The target was a DUF2185 domain-containing protein from Myxococcota.

Target sequence: METPMSDREFAAYVCDHVFEGSRPVLLVAHEDGAWQFLCGDSHGSDAIPRVVGMNHILDADPSLRDVLNLPNNWEAERSSVGLAWTRTRLDPTAQ

Starting binder, a nanobody numbered sequentially along its chain: QVQLVESGGGLVQAGGSLRLSCAASGFTSSNYAMAWFRRAPGKEREFVAAINWIDGSRFYTDSVKGRFTISRDHAKNTVSLQMNSLRPEDTAVYYCAAPVSRTSHKPLLVYWGQGTRVTVSA

Here is the predicted structure of the unmutated complex.
Amino acid sequence: METPMSDREFAAYVCDHVFEGSRPVLLVAHEDGAWQFLCGDSHGSDAIPRVVGMNHILDADPSLRDVLNLPNNWEAERSSVGLAWTRTRLDPTAQ
Amino acid sequence: QVQLVESGGGLVQAGGSLRLSCAASGFTSSNYAMAWFRRAPGKEREFVAAINWIDGSRFYTDSVKGRFTISRDHAKNTVSLQMNSLRPEDTAVYYCAAPVSRTSHKPLLVYWGQGTRVTVSA
């Protein structure tokens, strides 16, 4: 079965914890055309966000396909892997 | 104060080339993931290319592979986008972007430049 989003070569921002594989993705944001896949914790200003290929992220956690329909300027959060996503519209003035 | 300033946009004929530049200042660290996005009239902003500062790995959207090259100059804290073999569908405002982590927010804060206009005529 083909998944159109998983076949595209585009990239997303990730936090250090997701990049290193030390924590699962619990927060996904789609804002101003940019995708972010994050562990859901706060990070210090010295943290170093990374860019990774979308297919690599989806291969590591196929459940993320459930949120690829997230409209621009929305986020999705879950309490842990396997639990339902809570979807929230982002404030348009948060730039 | 974080600032991103794009330059190098303009009018060019199809098949031509342009080089965009993005100067970054006001960051507390030189270790960023820098990206180019673009917005065509009536459309949402879309990803074009990105580079990781640490290892220099680069990513491109499919429609620009083989035509666009992203590069960095660590000493000048700039990122460039070399755009070759331009097509009318590349017409857009091009934006430089950089994500920054913050202790008060879960999502990354993405800083955007003001944009530089690229028009590719047939």

Every structure and binding outcome described here was predicted by computation, and none was measured in an assay.

## Mutant 1

In the calculations, V100I, S101G and V110L together appeared neutral for binding. All three lay in CDR3, the binder's third recognition loop. Binder Val100 and Ser101 had only grazed the target, so there was probably little to lose, and Leu110 rested against target Tyr13 as valine had. The starting design remained the incumbent, the best design so far and the parent of the next mutant.

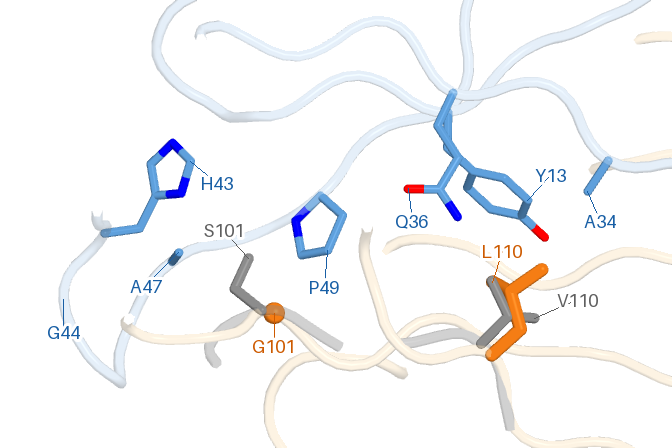
V110L and S101G are shown near target Tyr13, Gln36 and Pro49, with old side chains in gray, new ones in orange and target residues in blue. The close-ups each come from a single predicted structure, whose polar contacts are dashed; some don't hold up in repeat predictions, and the text doesn't count them.

## Mutant 2

Grafting T28N and S101L onto the incumbent loosened its predicted grip. Binder position 28, in CDR1, had no lasting contact in either form. Leu101 reached target Cys15, His43, Ala47, Ile48 and Pro49, but binder Val110 came away from target Tyr13. The added packing may have cost a better fit elsewhere, and the pair was dropped.

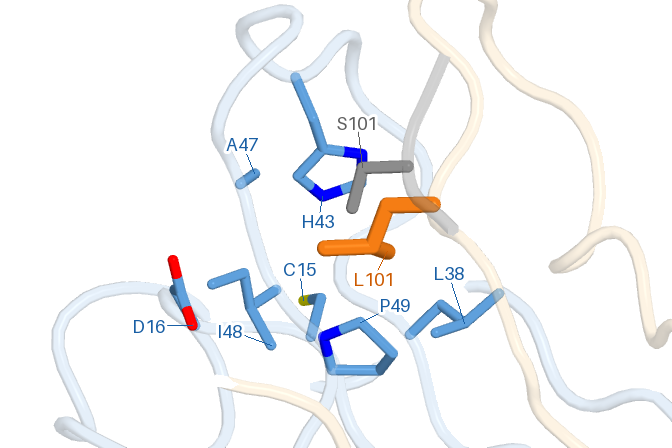
S101L is shown among target Cys15, His43, Ala47, Ile48 and Pro49.

## Mutant 3

Against the incumbent, F59L with L108K was predicted to be far worse. In CDR2, Phe59 had covered target Ala11, Val51, Val52 and Gly53, whereas leucine retained only the valines. In CDR3, Leu108 had nestled among target Tyr13, Gln36, Leu38 and Pro49, its backbone hydrogen-bonded to Gln36. Lysine left this site and the binder shifted. A charge was probably unwelcome in so nonpolar a pocket, although the accompanying substitution could have contributed.

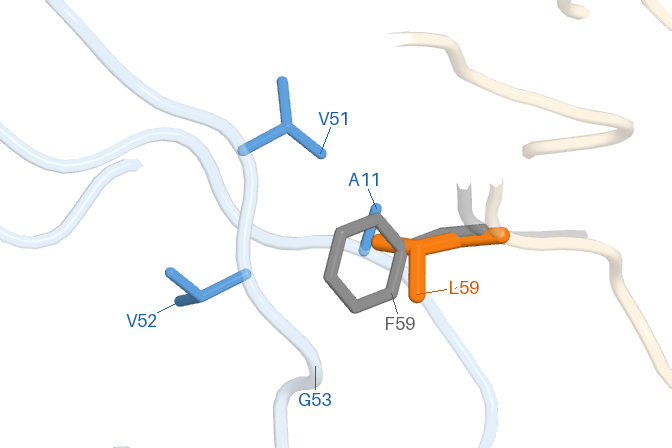
F59L is shown beside target Ala11, Val51, Val52 and Gly53.

## Mutant 4

Modelled with the target, the N31L, S101Q and L108V variant seemed a far weaker binder. Binder Leu31 lost the contact that asparagine had made with target Ile48, while Gln101 gained packing against target His43, Ala47 and Pro49. Binder Val108 still held target Gln36 but no longer reached Tyr13, Leu38 or Pro49. An underfilled pocket was a plausible cause, though no substitution was tested alone.

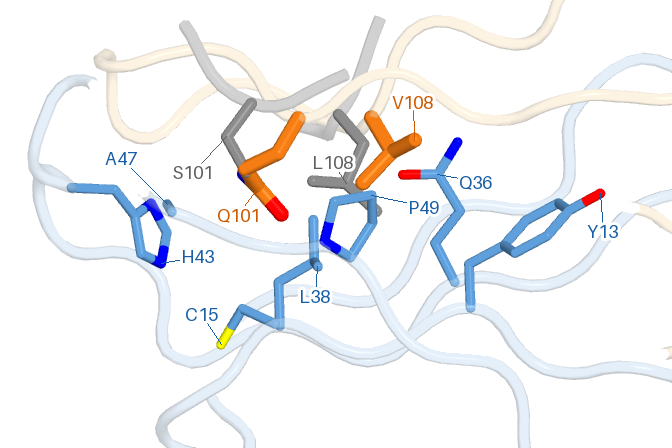
S101Q and L108V are shown with target Tyr13, Gln36, Leu38, His43 and Pro49.

## Mutant 5

By computation, A35Y with K106V appeared to compromise binding severely. Binder Ala35 had sat at the edge of target Tyr13, and Lys106 had lain against target Gly40 and formed a salt bridge with Glu77. The mutant could not be placed reliably on the target, so its contacts offered no explanation. Crowding by tyrosine and loss of the charge pair were both possibilities.

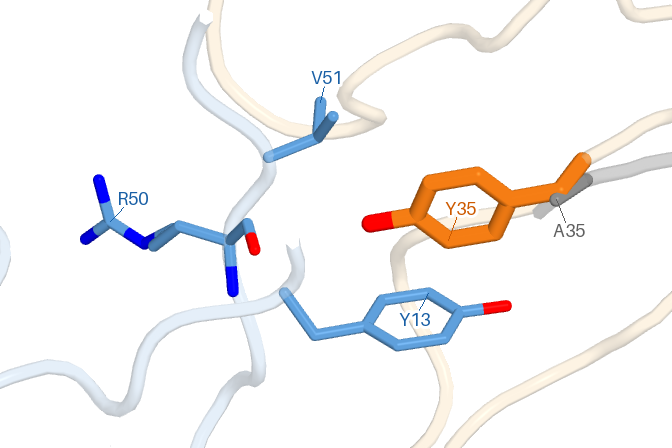
A35Y is shown near target Tyr13, Arg50 and Val51.

## Mutant 6

Adding F59T and S101K to the incumbent weakened its modelled hold. Binder Thr59 merely brushed the target patch that phenylalanine had covered, and Lys101 only skimmed target Ala47 and Pro49. Framework Phe47 of the binder also lost target Phe10. A small polar side chain seemed a poor replacement for a broad ring on this nonpolar surface, though the lysine may have shared the blame.

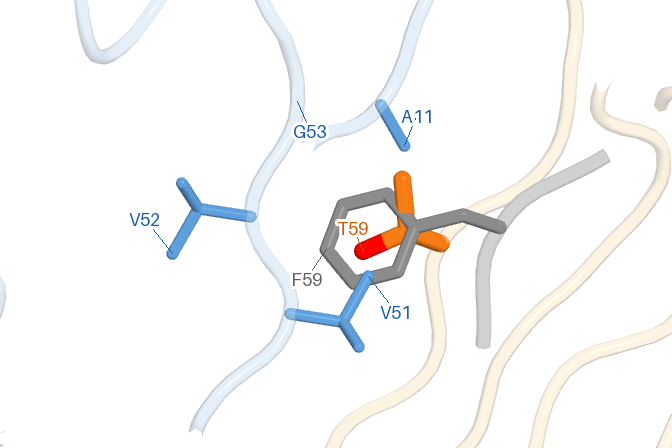
F59T is shown against target Ala11, Val51, Val52 and Gly53.

## Mutant 7

Compared with the incumbent, P107R with L108F was predicted to bind better. Binder Pro107 had touched target Leu27. Arginine instead lay along target Ala29, Leu38 and Leu90 and formed salt bridges with Glu31 and Glu75, using both its hydrocarbon stem and its charged tip.

Binder Phe108 preserved the contacts of leucine and extended to target Val14 and Cys15, suggesting a better-filled pocket. Either substitution could have supplied the gain, and both passed into the new incumbent.

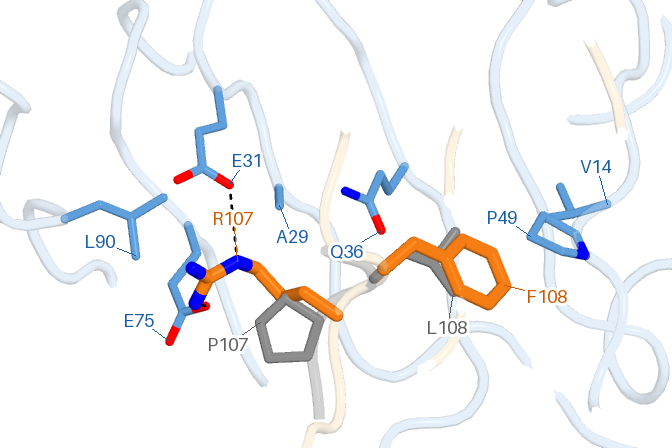
L108F and P107R are shown with target Val14, Ala29, Glu31, Gln36, Pro49 and Glu75.

## Mutant 8

The N52D, S101V and V110I variant was seemingly a stronger binder in the modelled complex. In CDR2, Asp52 kept the hydrogen bond that asparagine had made to the backbone of target Val51 and added a salt bridge to Arg50. Binder Val101 gave up serine's hydrogen bond to target Gly44 but lay against Pro49 as well as Ala47. Binder Ile110 settled on target Tyr13, which valine had only brushed in the incumbent.

Nearby, binder Ser104 and His105 gained main-chain hydrogen bonds with target His43, although binder Phe108 lost target Tyr13. Charge pairing and a closer loop fit may both have helped. This mutant became the incumbent.

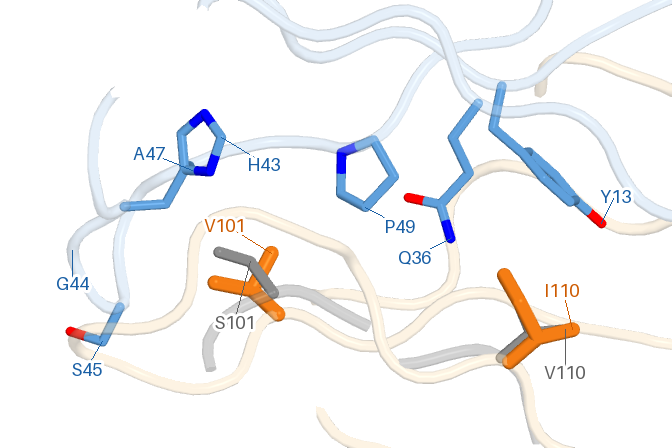
S101V and V110I are shown with target Tyr13, Gly44, Ala47 and Pro49.

## Mutant 9

According to the predictions, T103P with S104G appeared to boost binding. Binder Thr103 had made only glancing contact with the target loop from His43 to Ser45, whereas proline rested on Ser45. Binder Gly104 kept the backbone hydrogen bonds to target Ser42 and His43. So small a change in contacts did not fully explain the gain. Proline restricts a backbone and glycine permits unusual turns, so the pair may have favored the bound shape of CDR3. Both were carried forward.

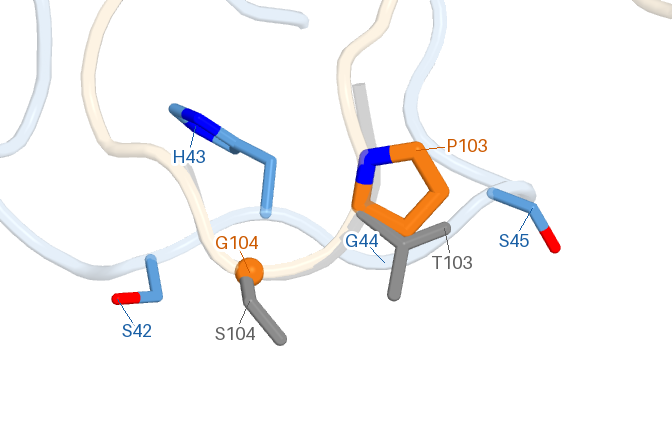
S104G and T103P are shown beside target Ser42, His43, Gly44 and Ser45.

## Mutant 10

Introducing P99L and H105S into the new incumbent greatly loosened its computed grip. Binder Pro99 had lain against target Tyr13 and Pro49, and leucine kept only Tyr13. Binder Ala33 also lost target Arg50 and Val51, and binder Ala50 lost the same valine, as though the change in CDR3 had displaced the neighboring loops. Binder Ser105 retained the main-chain bond with target His43.

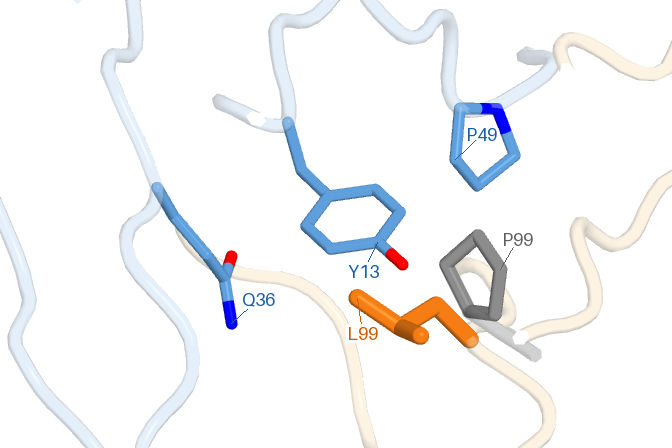
P99L is shown with target Tyr13, Gln36 and Pro49.

## Mutant 11

Set against the incumbent, the combination of I54V, P99L and H105S was predicted to be far worse. Binder Val54 kept isoleucine's contact with target Arg50 and added Ile48, while Leu99 exchanged target Pro49 for Gln36. Binder Ala33 and Ala50 suffered the same losses as in mutant 10. Shortening residue 54 thus offered no evident rescue.

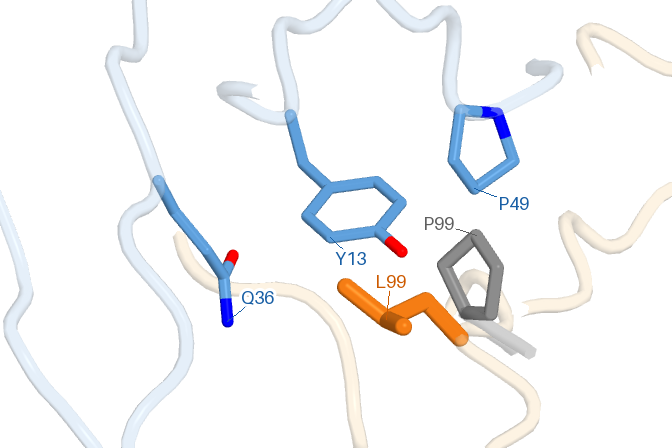
P99L is shown in this mutant near target Tyr13, Gln36 and Pro49.

## Mutant 12

In its modelled complex, the P99L and K106R variant seemed a weaker binder. Binder Arg106 preserved lysine's contacts with target Leu27, Gly40, Asp41, His43 and Glu77 and added a salt bridge to Glu75. Yet Leu99 again lost target Pro49, and binder Ala33 and Ala50 again parted from target Val51. Any benefit from the arginine was apparently too small to compensate.

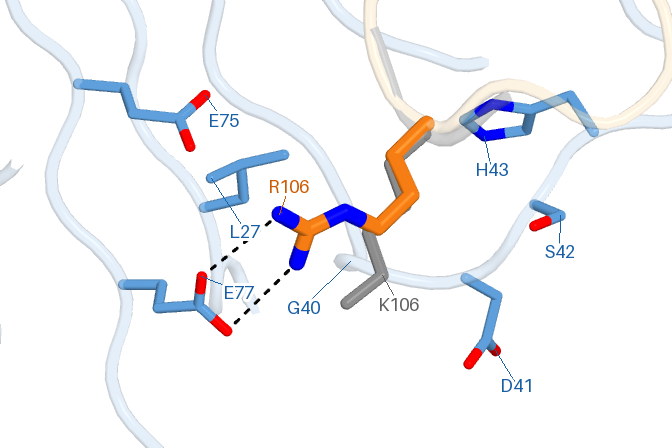
K106R is shown with target Leu27, Gly40, Asp41, Glu75 and Glu77.

## Mutant 13

The calculations suggested that I54V with P99L compromised binding. Binder Val54 stayed on target Arg50, Leu99 traded target Pro49 for Gln36, and the losses at binder Ala33 and Ala50 recurred. P99L was the substitution common to mutants 10 through 13, making it the likely cause.

Mutant 11 differed from this one only by H105S and fared worse still. Binder His105 therefore seemed useful in that background, although its main-chain bond, which serine also made, did not explain why.

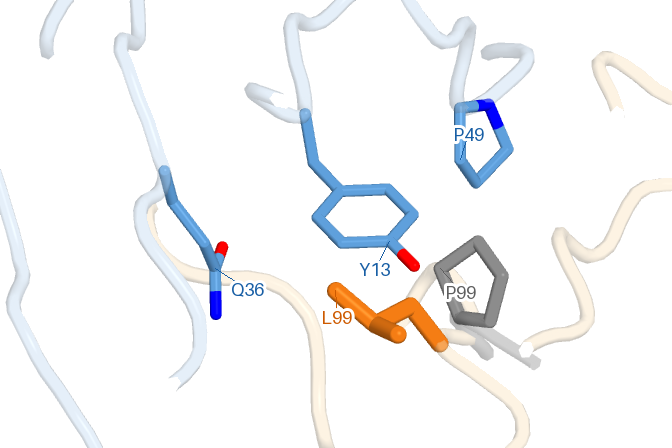
P99L is shown alongside target Tyr13, Gln36 and Pro49.

## Mutant 14

Placing Y32F, G104L and F108I on the incumbent weakened its predicted hold. Binder residue 32 lost only a faint contact with target Ile48. Leu104 lacked glycine's backbone hydrogen bonds to target Ser42 and His43; since serine had also made them, bulk was a possible obstacle. Binder Ile108 held target Gln36, Leu38 and Pro49 but fell short of Val14 and Cys15. Either CDR3 substitution could have accounted for the decline.

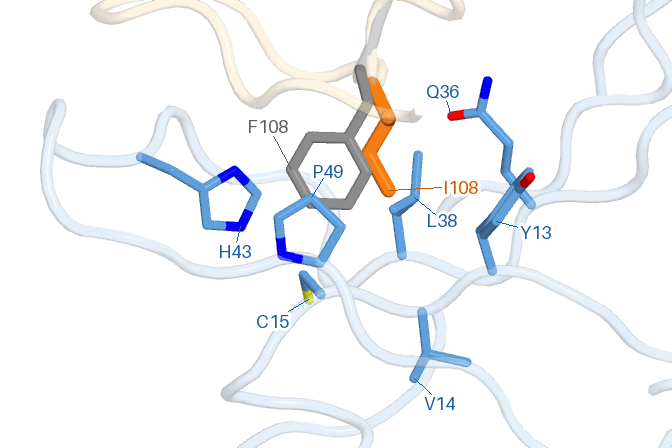
F108I is shown among target Val14, Cys15, Gln36, Leu38 and Pro49.

## Mutant 15

Relative to the incumbent, F59M with R102S was computed to be about equivalent. Binder Met59 spanned target Ala11, Val51, Val52 and Gly53 as phenylalanine had, which neither leucine nor threonine had managed in earlier backgrounds. Nonpolar reach therefore seemed more important than an aromatic ring. Binder residue 102 scarcely met target His43 in either form. The incumbent was retained.

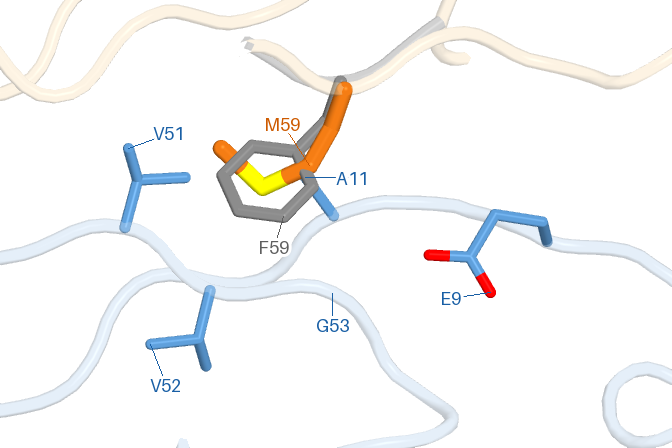
F59M is shown over target Ala11, Val51, Val52 and Gly53.

## Mutant 16

The D55Q, P99W and R107L variant, modelled on the target, seemed to bind more weakly. Binder Gln55 touched target Phe19 but forfeited aspartate's salt bridge to Arg50. Binder Leu107 made nonpolar contacts with target Leu27, Ala29 and Leu38 but could not pair with Glu31 or Glu75. Binder Trp99 kept target Tyr13 and Pro49 and added Ala34 and Gln36, yet binder Ala33 and Ala50 lost target Val51, as they had with Leu99. Lost charge pairs and excess bulk were both plausible causes, and none of the substitutions was kept.

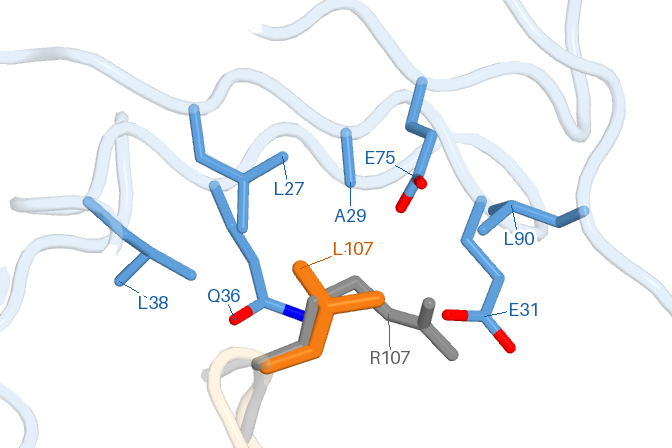
R107L is shown with target Leu27, Ala29, Glu31, Leu38 and Glu75.

## The final design

Mutant 9 was the best design overall and was predicted to bind far better than the starting nanobody. It carried N52D, S101V, T103P, S104G, P107R, L108F and V110I.

Final sequence: QVQLVESGGGLVQAGGSLRLSCAASGFTSSNYAMAWFRRAPGKEREFVAAIDWIDGSRFYTDSVKGRFTISRDHAKNTVSLQMNSLRPEDTAVYYCAAPVVRPGHKRFLIYWGQGTRVTVSA

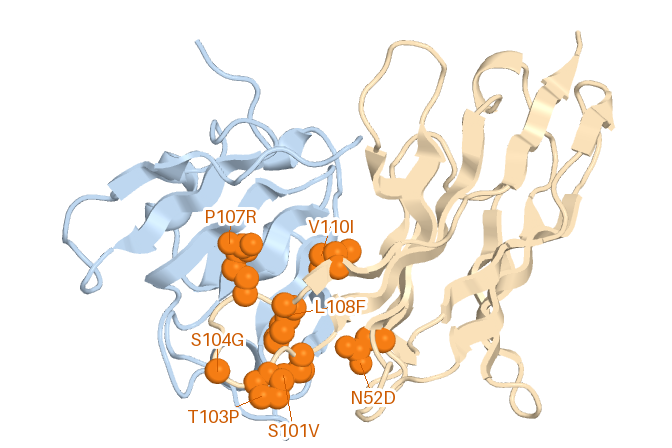
The whole final complex is shown with the target in pale blue, the binder in pale orange and the side chains that differ from the start as orange spheres.

The predictions favored a binder with nonpolar anchors and complementary charges. A large hydrophobic residue at 108, phenylalanine in the best design, suited the pocket formed by target Val14, Cys15, Gln36, Leu38 and Pro49. Phenylalanine or methionine at 59 covered the patch around target Ala11 and Val51. Positive side chains at 106 and 107 met target Glu77, Glu31 and Glu75, while aspartates at 52 and 55 met target Arg50.

They also favored a closely fitted CDR3, with Val101 and Ile110 supplying nonpolar contacts and Pro103, Gly104 and His105 following the target loop from Ser42 to Ser45. Because the gains came from combined substitutions, each residue's share remained uncertain.

The changes to avoid, on the same evidence, were a charged or β-branched residue at 108, a short side chain at 59, bulk at 104 and possibly 35, and removal of the paired charges. Most consistently, the predictions favored keeping binder Pro99, since every mutant with a larger residue there lost the close approach of binder Ala33 and Ala50 to target Val51.